# Reading a nanobody interface on a MaoC family dehydratase

The target is a bacterial MaoC family dehydratase, or possibly one domain of it, and the binder is a nanobody of 112 residues.

Target sequence: MGTYEDGLKMIGAKSEVRFSESEINWPMIKYYCALVEDANPSYWDGDFARERWGSIIAPPGMLQVWMSRIQWKPGGITPAASLADSIPLPGDTLINVSTEAEFLRPMRIGDQLNVVDEIAAISPEKTTRLGTGHFVTTVATYRNQRGEVVARNTNQLFRFTKNQPSSDGAAGKEA

Starting nanobody sequence: EVQLVESGGGLVQAGGSLRLSCVASGIDVSKELLAWYRQPPGNERDWVATIFKELIYYADSVKGRFTVSRDNAKNTLYLQMNSLEPEDTATYYCWDNRYDIWGQGTLVTVSS

Structure prediction before any mutation:
Amino acid sequence: MGTYEDGLKMIGAKSEVRFSESEINWPMIKYYCALVEDANPSYWDGDFARERWGSIIAPPGMLQVWMSRIQWKPGGITPAASLADSIPLPGDTLINVSTEAEFLRPMRIGDQLNVVDEIAAISPEKTTRLGTGHFVTTVATYRNQRGEVVARNTNQLFRFTKNQPSSDGAAGKEA
Amino acid sequence: EVQLVESGGGLVQAGGSLRLSCVASGIDVSKELLAWYRQPPGNERDWVATIFKELIYYADSVKGRFTVSRDNAKNTLYLQMNSLEPEDTATYYCWDNRYDIWGQGTLVTVSS
Repeated sequence: MGTYEDGLKMIGAKSEVRFSESEINWPMIKYYCALVEDANPSYWDGDFARERWGSIIAPPGMLQVWMSRIQWKPGGITPAASLADSIPLPGDTLINVSTEAEFLRPMRIGDQLNVVDEIAAISPEKTTRLGTGHFVTTVATYRNQRGEVVARNTNQLFRFTKNQPSSDGAAGKEA
Repeated sequence: EVQLVESGGGLVQAGGSLRLSCVASGIDVSKELLAWYRQPPGNERDWVATIFKELIYYADSVKGRFTVSRDNAKNTLYLQMNSLEPEDTATYYCWDNRYDIWGQGTLVTVSS
């Protein structure tokens, strides 16, 4: 917990690099595509994919399949916290409001992905139906083992204190 | 501030060896994903190798001849280049993934 001015100092801060738990692999691509019934030959047909892309590629929608943490391993659960959780701002509640994804390069079988998260912006104080706080924009940059950017996710989060009934009557009217 | 400074480049005969160094400041090389790239004269920058903890990846053109290592106490990344060929002539750069920063480069010239 901290002040808005403390939080502004975090703009430009970057997370440590986090690697995907596994390389991109065809068995997981096939299971995913079968589940969602995606027949695209880029995911199924090695000859077609090689001619078009140089290899079988993964659907863009699988980005978070590769980047999901394996939380339980022998020895127990490893806690995880996001970079946005660490920002010293007023408010004890943090929610994700929106995510926009940009896909720049194909994800190929054999790639080992990594991600670095960055705090890109912090809004002045805003009051919403949920509470009073600050919008935080983060950008996650996903790269392959060659350092090429394959995707970016821009996330908007809201760090806030829930609206409280006020003895001074400061609550805004609902439309 | 984060800085990367390469050194160890020079002129070497084909078949020879060189070791390049990349001294880092403002980051901990043991926690970073670091890479070597090279830019041959008149060509685009090519990826050479990546290291992150125990994970090491090499470009096919250098596999078996080049070895990446680091010395955590000196905060230094190394590229050991053996069996050098004229095609290895390039300016070699180190790069930090997290901050997307480059060193100034060190020139390697391999003569036949």

Both chains are numbered sequentially from their first residue, so nanobody numbers do not follow an antibody scheme. No binding was measured here: the structures and the effects of every substitution were computed by a prediction model.

The modelled site on the target combines a loop, Lys14 to Val17 with Phe19, and neighbouring strand and loop residues, Gln112, Asn114, Val116 and Arg143 to Gly147. It offers a greasy patch (Val17 and Phe19), charged groups (Lys14, Glu16, Arg143, Arg146) and exposed backbone.

In the starting nanobody, Leu33 in CDR1 and Phe52 and Leu55 in CDR2 covered the target's Phe19, with Leu33 also reaching Val17. Tyr57 rested on Gln145. The side chains of Tyr37 and Thr50 hydrogen-bonded to the target's backbone at Arg146 and Gln145, and framework Trp47 lay against Arg146. In CDR3, Trp95 met Arg143 and Gly147, Asn97 hydrogen-bonded to Asn114, Tyr99 touched Lys14, and Asp100 formed a salt bridge with Arg143. Between them, Arg98 lay along Lys14, Ser15, Glu16 and Val116, while its own backbone hydrogen-bonded to Lys14.

## Step 1: Arg98 to Leu

This CDR3 substitution was predicted to weaken binding greatly, so the running best kept Arg98. Arginine had spanned four target residues, Glu16 among them. With leucine, the model no longer placed the nanobody with confidence, leaving no new contacts to read. A likely reason is the loss of positive charge beside the acidic Glu16.

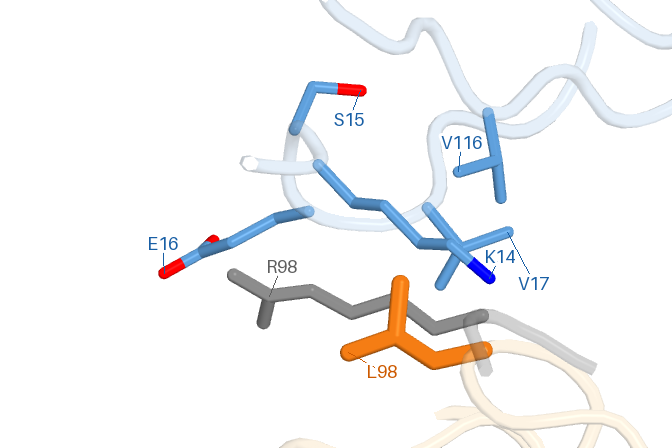
Close-up of Arg98 to Leu, with the old side chain in gray, the new one in orange and the target's Lys14, Ser15, Glu16, Val17 and Val116 in blue. Here and below, any dashes link polar atoms that lie close in one sampled model; the discussion ignores those that don't recur across predictions.

## Step 2: Leu33 to Ile and Tyr57 to His

Predicted affinity fell sharply with this pair, one substitution in CDR1 and one in CDR2, and neither was carried forward. Leu33 had covered the target's Val17 and Phe19, and Tyr57 had rested on Gln145. The model gave no reliable placement for the double variant. Because the two changes came together, this step cannot say which one did the harm.

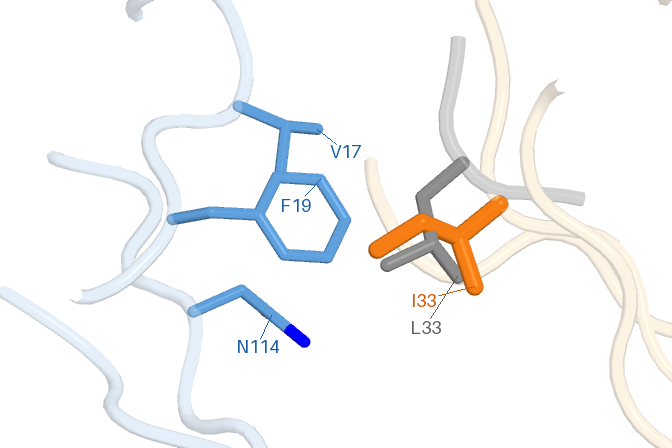
Close-up of Leu33 to Ile, with the target's Val17, Phe19 and Asn114.

## Step 3: Arg98 to Trp

Predicted binding was far weaker with tryptophan at 98, and arginine stayed. Tryptophan is large and aromatic, so it could in principle cover plenty of surface, yet the modelled complex lost its confident arrangement. Bulk without a positive charge was apparently a poor substitute for arginine next to the target's Glu16.

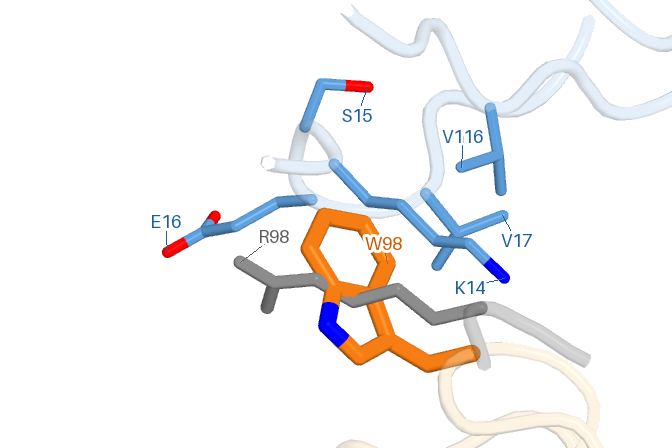
Close-up of Arg98 to Trp, with the target's Lys14, Ser15, Glu16, Val17 and Val116.

## Step 4: Arg98 to Gly

Glycine at the same CDR3 position was also predicted to diminish binding severely, and the running best was unchanged. Glycine has no side chain, so nothing was left to lie along the target's Ser15, Glu16 and Val116. The model could not settle on a pose, which suggests that the arginine side chain matters and not only the backbone hydrogen bond to Lys14.

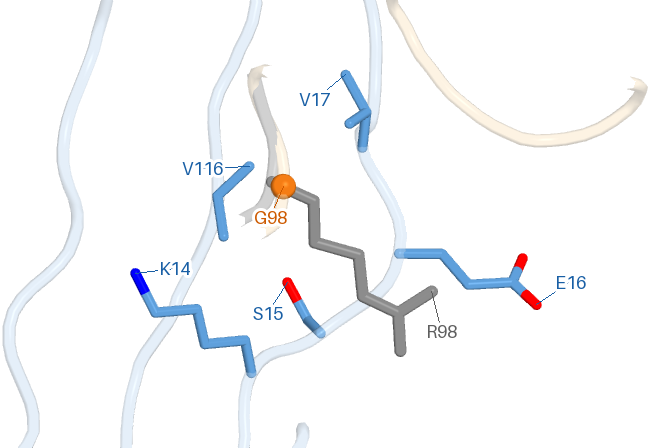
Close-up of Arg98 to Gly, the variant laid onto the earlier design's pose, with the target's Lys14, Ser15, Glu16, Val17 and Val116.

## Step 5: Lys31 to His, Leu33 to Trp and Arg98 to Asp

This triple substitution was predicted to weaken binding by a wide margin, and none of it was kept. Lys31, in CDR1, had no steady contact with the target; Leu33 covered Val17 and Phe19; Arg98 held its place along the Lys14 loop. No dependable complex was modelled. Aspartate reverses the charge at 98, which would sit badly near the target's Glu16, but the separate contributions cannot be untangled.

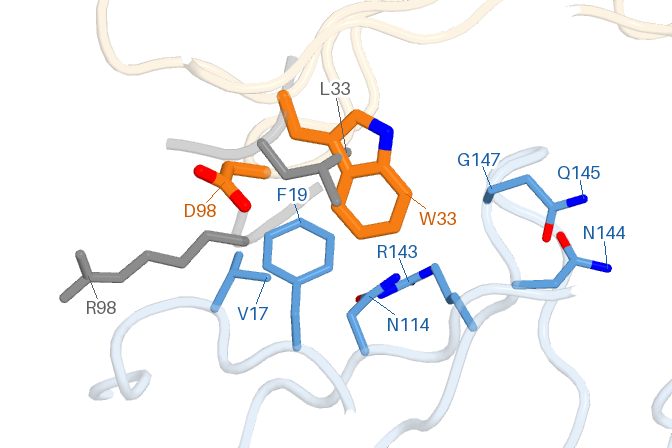
Close-up of Leu33 to Trp and Arg98 to Asp, with the target's Val17, Phe19, Asn114, Arg143, Asn144, Gln145 and Gly147.

## Step 6: Phe52 to Tyr and Leu55 to Gly

Predicted binding was weaker with these two CDR2 substitutions, though the drop was less severe than in the steps above, and the running best retained Phe52 and Leu55. Both had rested on the target's Phe19. The new pose was too uncertain to interpret. Glycine removes a hydrophobic side chain from a greasy spot, a plausible cost, but the part played by Tyr52 is unknown.

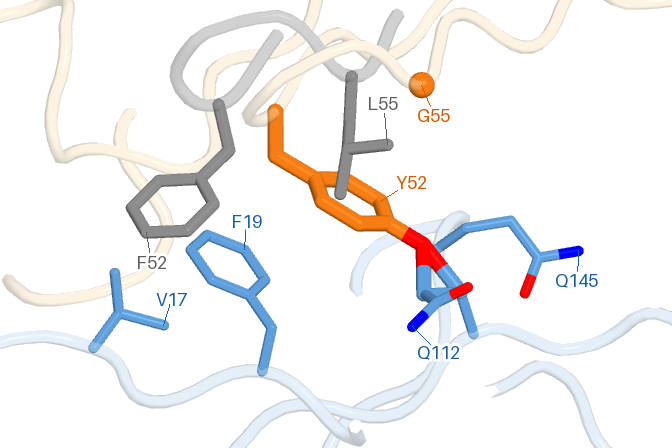
Close-up of Phe52 to Tyr and Leu55 to Gly, with the target's Val17, Phe19, Gln112 and Gln145.

## Step 7: Arg98 to Trp and Tyr99 to Asp

Predicted affinity fell heavily for this CDR3 pair, which was set aside. Arg98 had its broad contact with the loop, and its neighbour Tyr99 touched the target's Lys14. The model lost confidence in the complex. Arg98 to Trp had already done as badly alone in step 3, so this result says little about Asp99 itself.

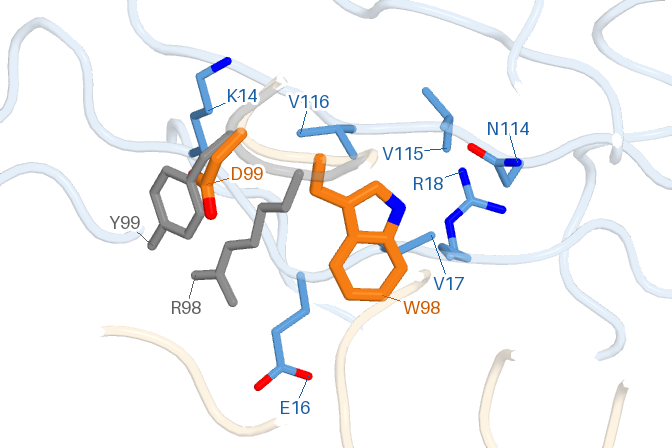
Close-up of Arg98 to Trp and Tyr99 to Asp, the variant laid onto the earlier design's pose, with the target's Lys14, Glu16, Val17, Arg18, Asn114, Val115 and Val116.

## Step 8: Leu33 to Lys

Lysine in the middle of CDR1 was predicted to weaken binding greatly, and Leu33 remained. Leucine had sat against the target's Val17 and Phe19, both hydrophobic. Lysine is long enough to reach them but carries a charge, which probably does not belong against such a patch. No trustworthy pose was returned.

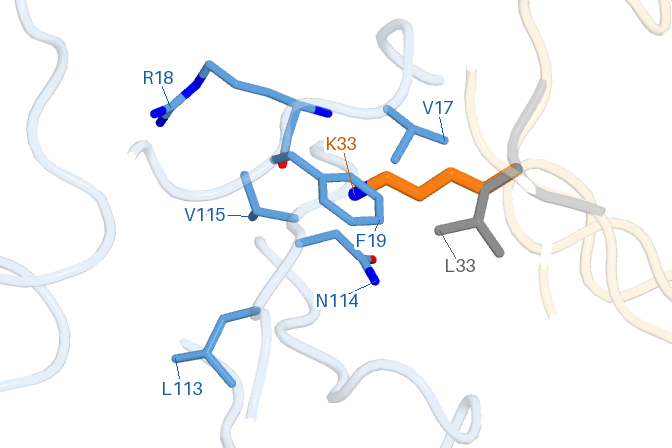
Close-up of Leu33 to Lys, the variant laid onto the earlier design's pose, with the target's Val17, Arg18, Phe19, Leu113, Asn114 and Val115.

## Step 9: Tyr57 to His

On its own, this CDR2 substitution made predicted binding much weaker, and the running best kept Tyr57. The tyrosine ring had rested on the target's Gln145; with histidine, the model had no firm arrangement to offer. Histidine's ring is smaller and more polar, which may be why it could not stand in. The result also shows that His57 alone could account for the loss in step 2, leaving Ile33 unjudged.

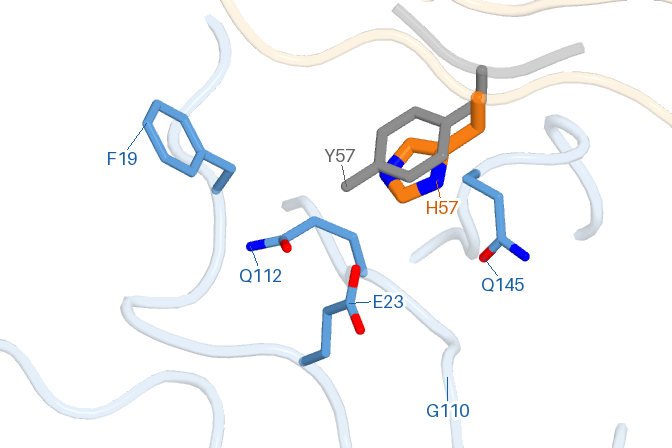
Close-up of Tyr57 to His, with the target's Phe19, Glu23, Gly110, Gln112 and Gln145.

## Step 10: Ile56 to Thr

This CDR2 substitution was predicted to strengthen binding, and Thr56 joined the running best. Neither isoleucine nor threonine had a steady contact with the target, so the interface does not explain the gain. Threonine is the more polar of the two, which may suit a position that does not touch the target, but that is only a guess.

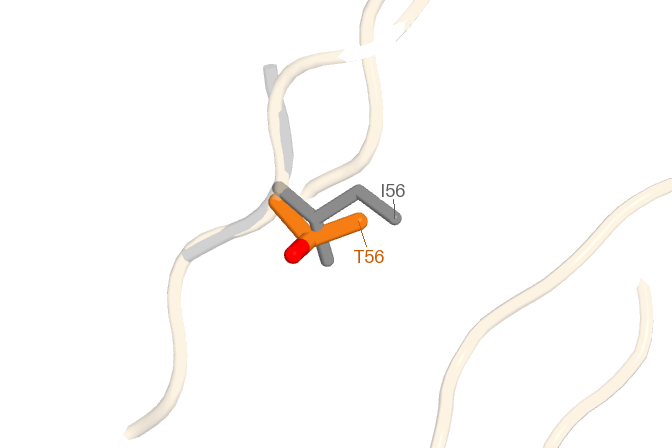
Close-up of Ile56 to Thr, where no target residue is close enough to be drawn.

## Step 11: Tyr57 to Phe

Predicted affinity was essentially unchanged, and the running best kept tyrosine. In that design Tyr57 rested on the target's Gln112 and Gln145; Phe57 kept both and added Phe19. The two residues differ only by a hydroxyl group, so the ring, rather than the hydroxyl, seems to do the work here.

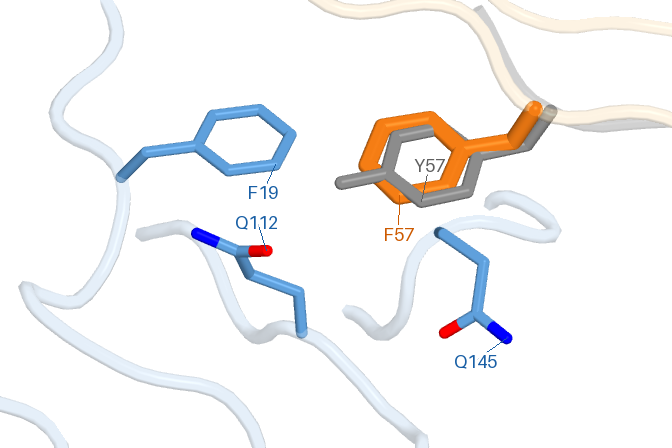
Close-up of Tyr57 to Phe, with the target's Phe19, Gln112 and Gln145.

## Step 12: Val29 to Leu

This CDR1 substitution left predicted binding about level, and Val29 stayed. Neither side chain touched the target steadily. Elsewhere, the model dropped the contact between the nanobody's Tyr99 and the target's Lys14, with no clear effect on the prediction. Valine and leucine are both hydrophobic, which fits such a small response.

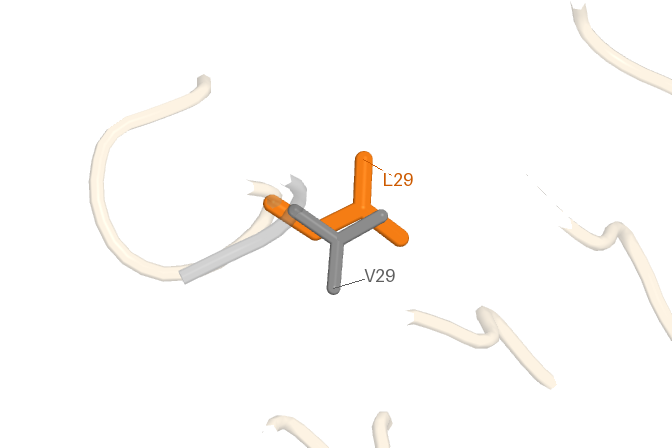
Close-up of Val29 to Leu, where no target residue is close enough to be drawn.

## Step 13: Leu33 to Phe and Asn97 to Ser

The pair, one substitution in CDR1 and one in CDR3, was predicted to boost binding, and both entered the running best. Phe33 kept Leu33's contacts with the target's Val17 and Phe19 and gained Asn114, Gln145 and Gly147. Ser97 gave up the hydrogen bond to Asn114, leaving only slight contact with Val17 and Arg143, and the salt bridge from Asp100 to Arg143 also disappeared. The larger hydrophobic surface of phenylalanine may have outweighed these losses, but the two substitutions were not tested apart.

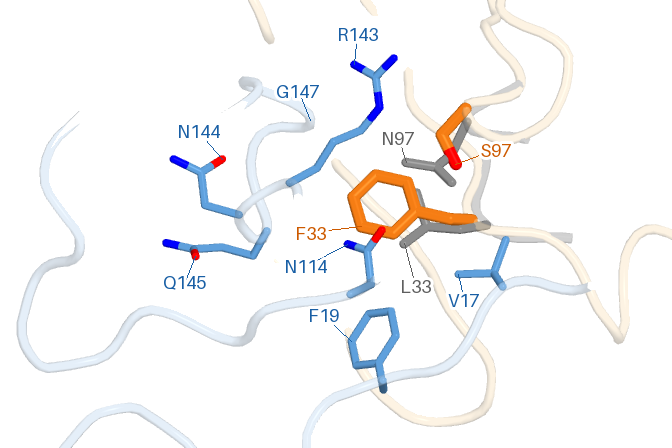
Close-up of Leu33 to Phe and Asn97 to Ser, with the target's Val17, Phe19, Asn114, Arg143, Asn144, Gln145 and Gly147.

## Step 14: Arg98 to Tyr

Tyrosine at 98 was predicted to diminish binding drastically, so arginine held its place. In the running best, the Arg98 side chain also hydrogen-bonded to the target's backbone at Ser15, on top of its earlier contacts. No confident complex emerged with tyrosine, which is polar and aromatic but lacks arginine's positive charge, the likeliest shortfall beside Glu16.

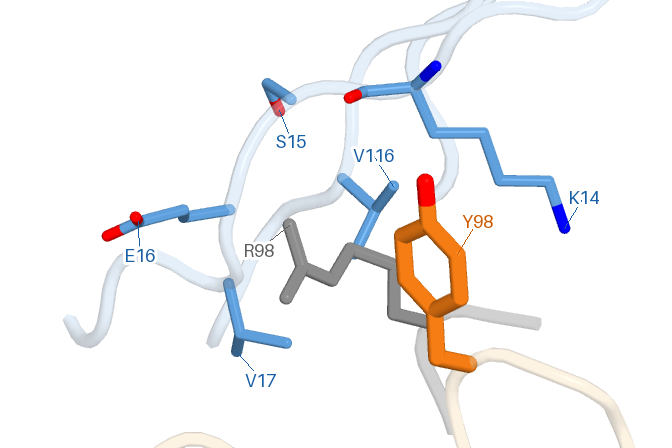
Close-up of Arg98 to Tyr, with the target's Lys14, Ser15, Glu16, Val17 and Val116.

## Step 15: Leu55 to Ile and Arg98 to Asp

Predicted binding was far weaker for this pair, and the running best stood. Leu55 had lain against the target's Phe19, and Arg98 had its full set of contacts around Lys14 to Glu16. The model found no secure pose. Placing a negative charge near Glu16 is the more obvious problem, but Ile55 was not examined separately.

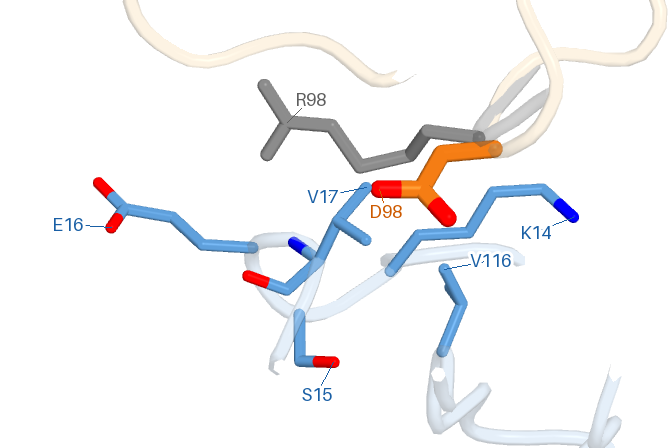
Close-up of Arg98 to Asp, the variant laid onto the earlier design's pose, with the target's Lys14, Ser15, Glu16, Val17 and Val116.

## Step 16: Phe33 to Met

Predicted affinity rose with methionine in CDR1, and Met33 replaced Phe33 in the running best. Methionine kept the contacts with the target's Val17, Phe19, Asn114 and Gln145 and lost only Gly147. The contact list therefore does not explain the gain. Methionine's side chain is hydrophobic but more flexible than a ring, which may help it settle here.

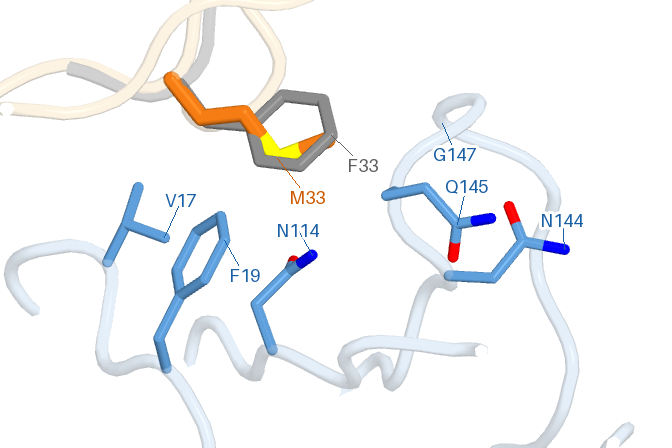
Close-up of Phe33 to Met, with the target's Val17, Phe19, Asn114, Asn144, Gln145 and Gly147.

## Step 17: Arg98 to Trp, Tyr99 to Asp and Asp100 to Gly

This CDR3 triple was predicted to weaken binding severely, and all three original residues stayed. Arg98 and Tyr99 were in contact with the Lys14 loop, while Asp100 had only a marginal touch on the target's Arg143. The modelled complex was again unreliable. Losing Arg98 could be enough to explain this, as in step 3, so Gly100 cannot be judged.

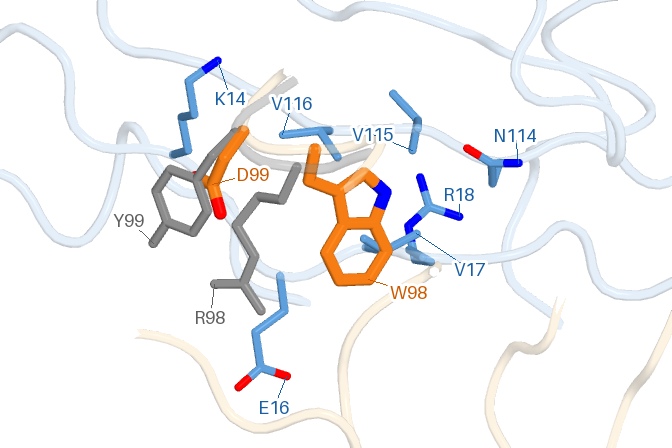
Close-up of Arg98 to Trp and Tyr99 to Asp, the variant laid onto the earlier design's pose, with the target's Lys14, Glu16, Val17, Arg18, Asn114, Val115 and Val116.

## Step 18: Val29 to Ile, Leu55 to Tyr and Asp100 to Glu

Predicted binding was stronger with these three together, and all were carried into the running best. Ile29 still had no steady target contact, and Tyr55 kept Leu55's place against the target's Phe19. Glu100 formed a salt bridge with Arg143, where Asp100 had barely reached it. Glutamate is longer than aspartate by one carbon, which may have helped, though the gain cannot be assigned to any one change.

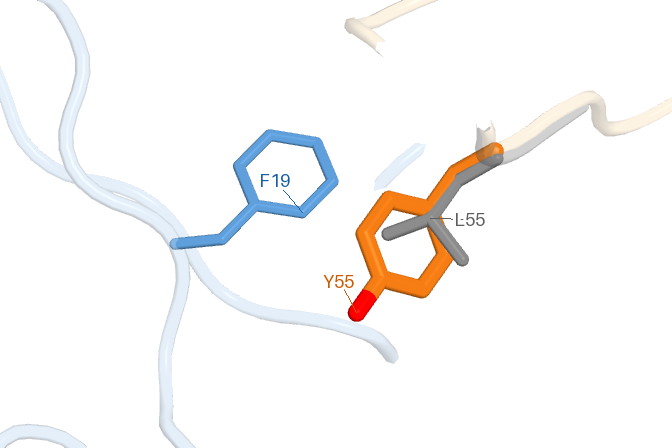
Close-up of Leu55 to Tyr, with the target's Phe19.

## The final design

The best design overall was the product of step 18. It differs from the start by Ile29, Met33, Tyr55, Thr56, Ser97 and Glu100, and its predicted binding was much stronger than the starting nanobody's.

Final nanobody sequence: EVQLVESGGGLVQAGGSLRLSCVASGIDISKEMLAWYRQPPGNERDWVATIFKEYTYYADSVKGRFTVSRDNAKNTLYLQMNSLEPEDTATYYCWDSRYEIWGQGTLVTVSS

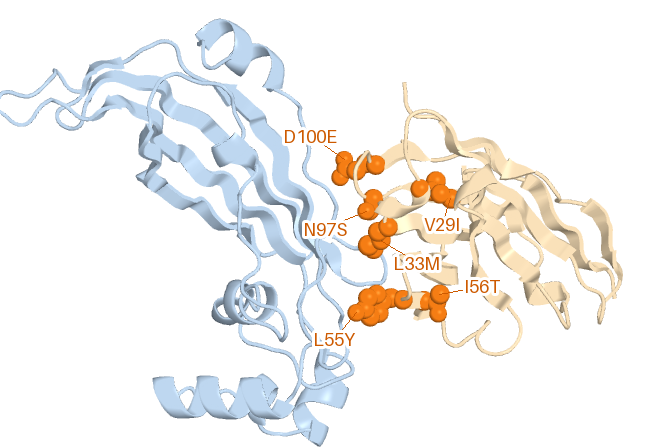
The whole final complex, with the target in pale blue, the binder in pale orange and the side chains that differ from the start as orange spheres.

## What this target wants from a binder

The predictions favor arginine at position 98 above all. Leucine, tryptophan, glycine and tyrosine each failed there alone, and aspartate failed in combinations. A long, positively charged side chain suits the loop from Lys14 to Glu16; avoid neutral, missing or acidic ones.

Position 33 calls for an uncharged, hydrophobic side chain over Val17 and Phe19. Methionine was favored over phenylalanine, and lysine should be avoided. Isoleucine and tryptophan appeared only in combinations that failed, so they remain open questions.

Position 57 needs a large aromatic ring: tyrosine and phenylalanine were equivalent, and histidine was poor. At 55, a side chain that covers Phe19 looks sensible. Tyrosine was part of a successful set and glycine part of a failed one, but neither was isolated. Phe52 serves the same patch and is best left alone until tyrosine is tried there by itself.

At 100, an acidic residue facing Arg143 is reasonable, with glutamate tentatively preferred. The salt bridge is not indispensable, since step 13 gained without it. The final model also pairs Lys31 with Glu16, a reason to keep a positive charge there. Tyr37, Trp47, Thr50 and Trp95 held their contacts throughout the accepted designs and were never varied, so their importance is inferred.

Finally, Thr56 improved the prediction without touching the target. Contacts guide the choice of substitution, but they do not account for every predicted gain.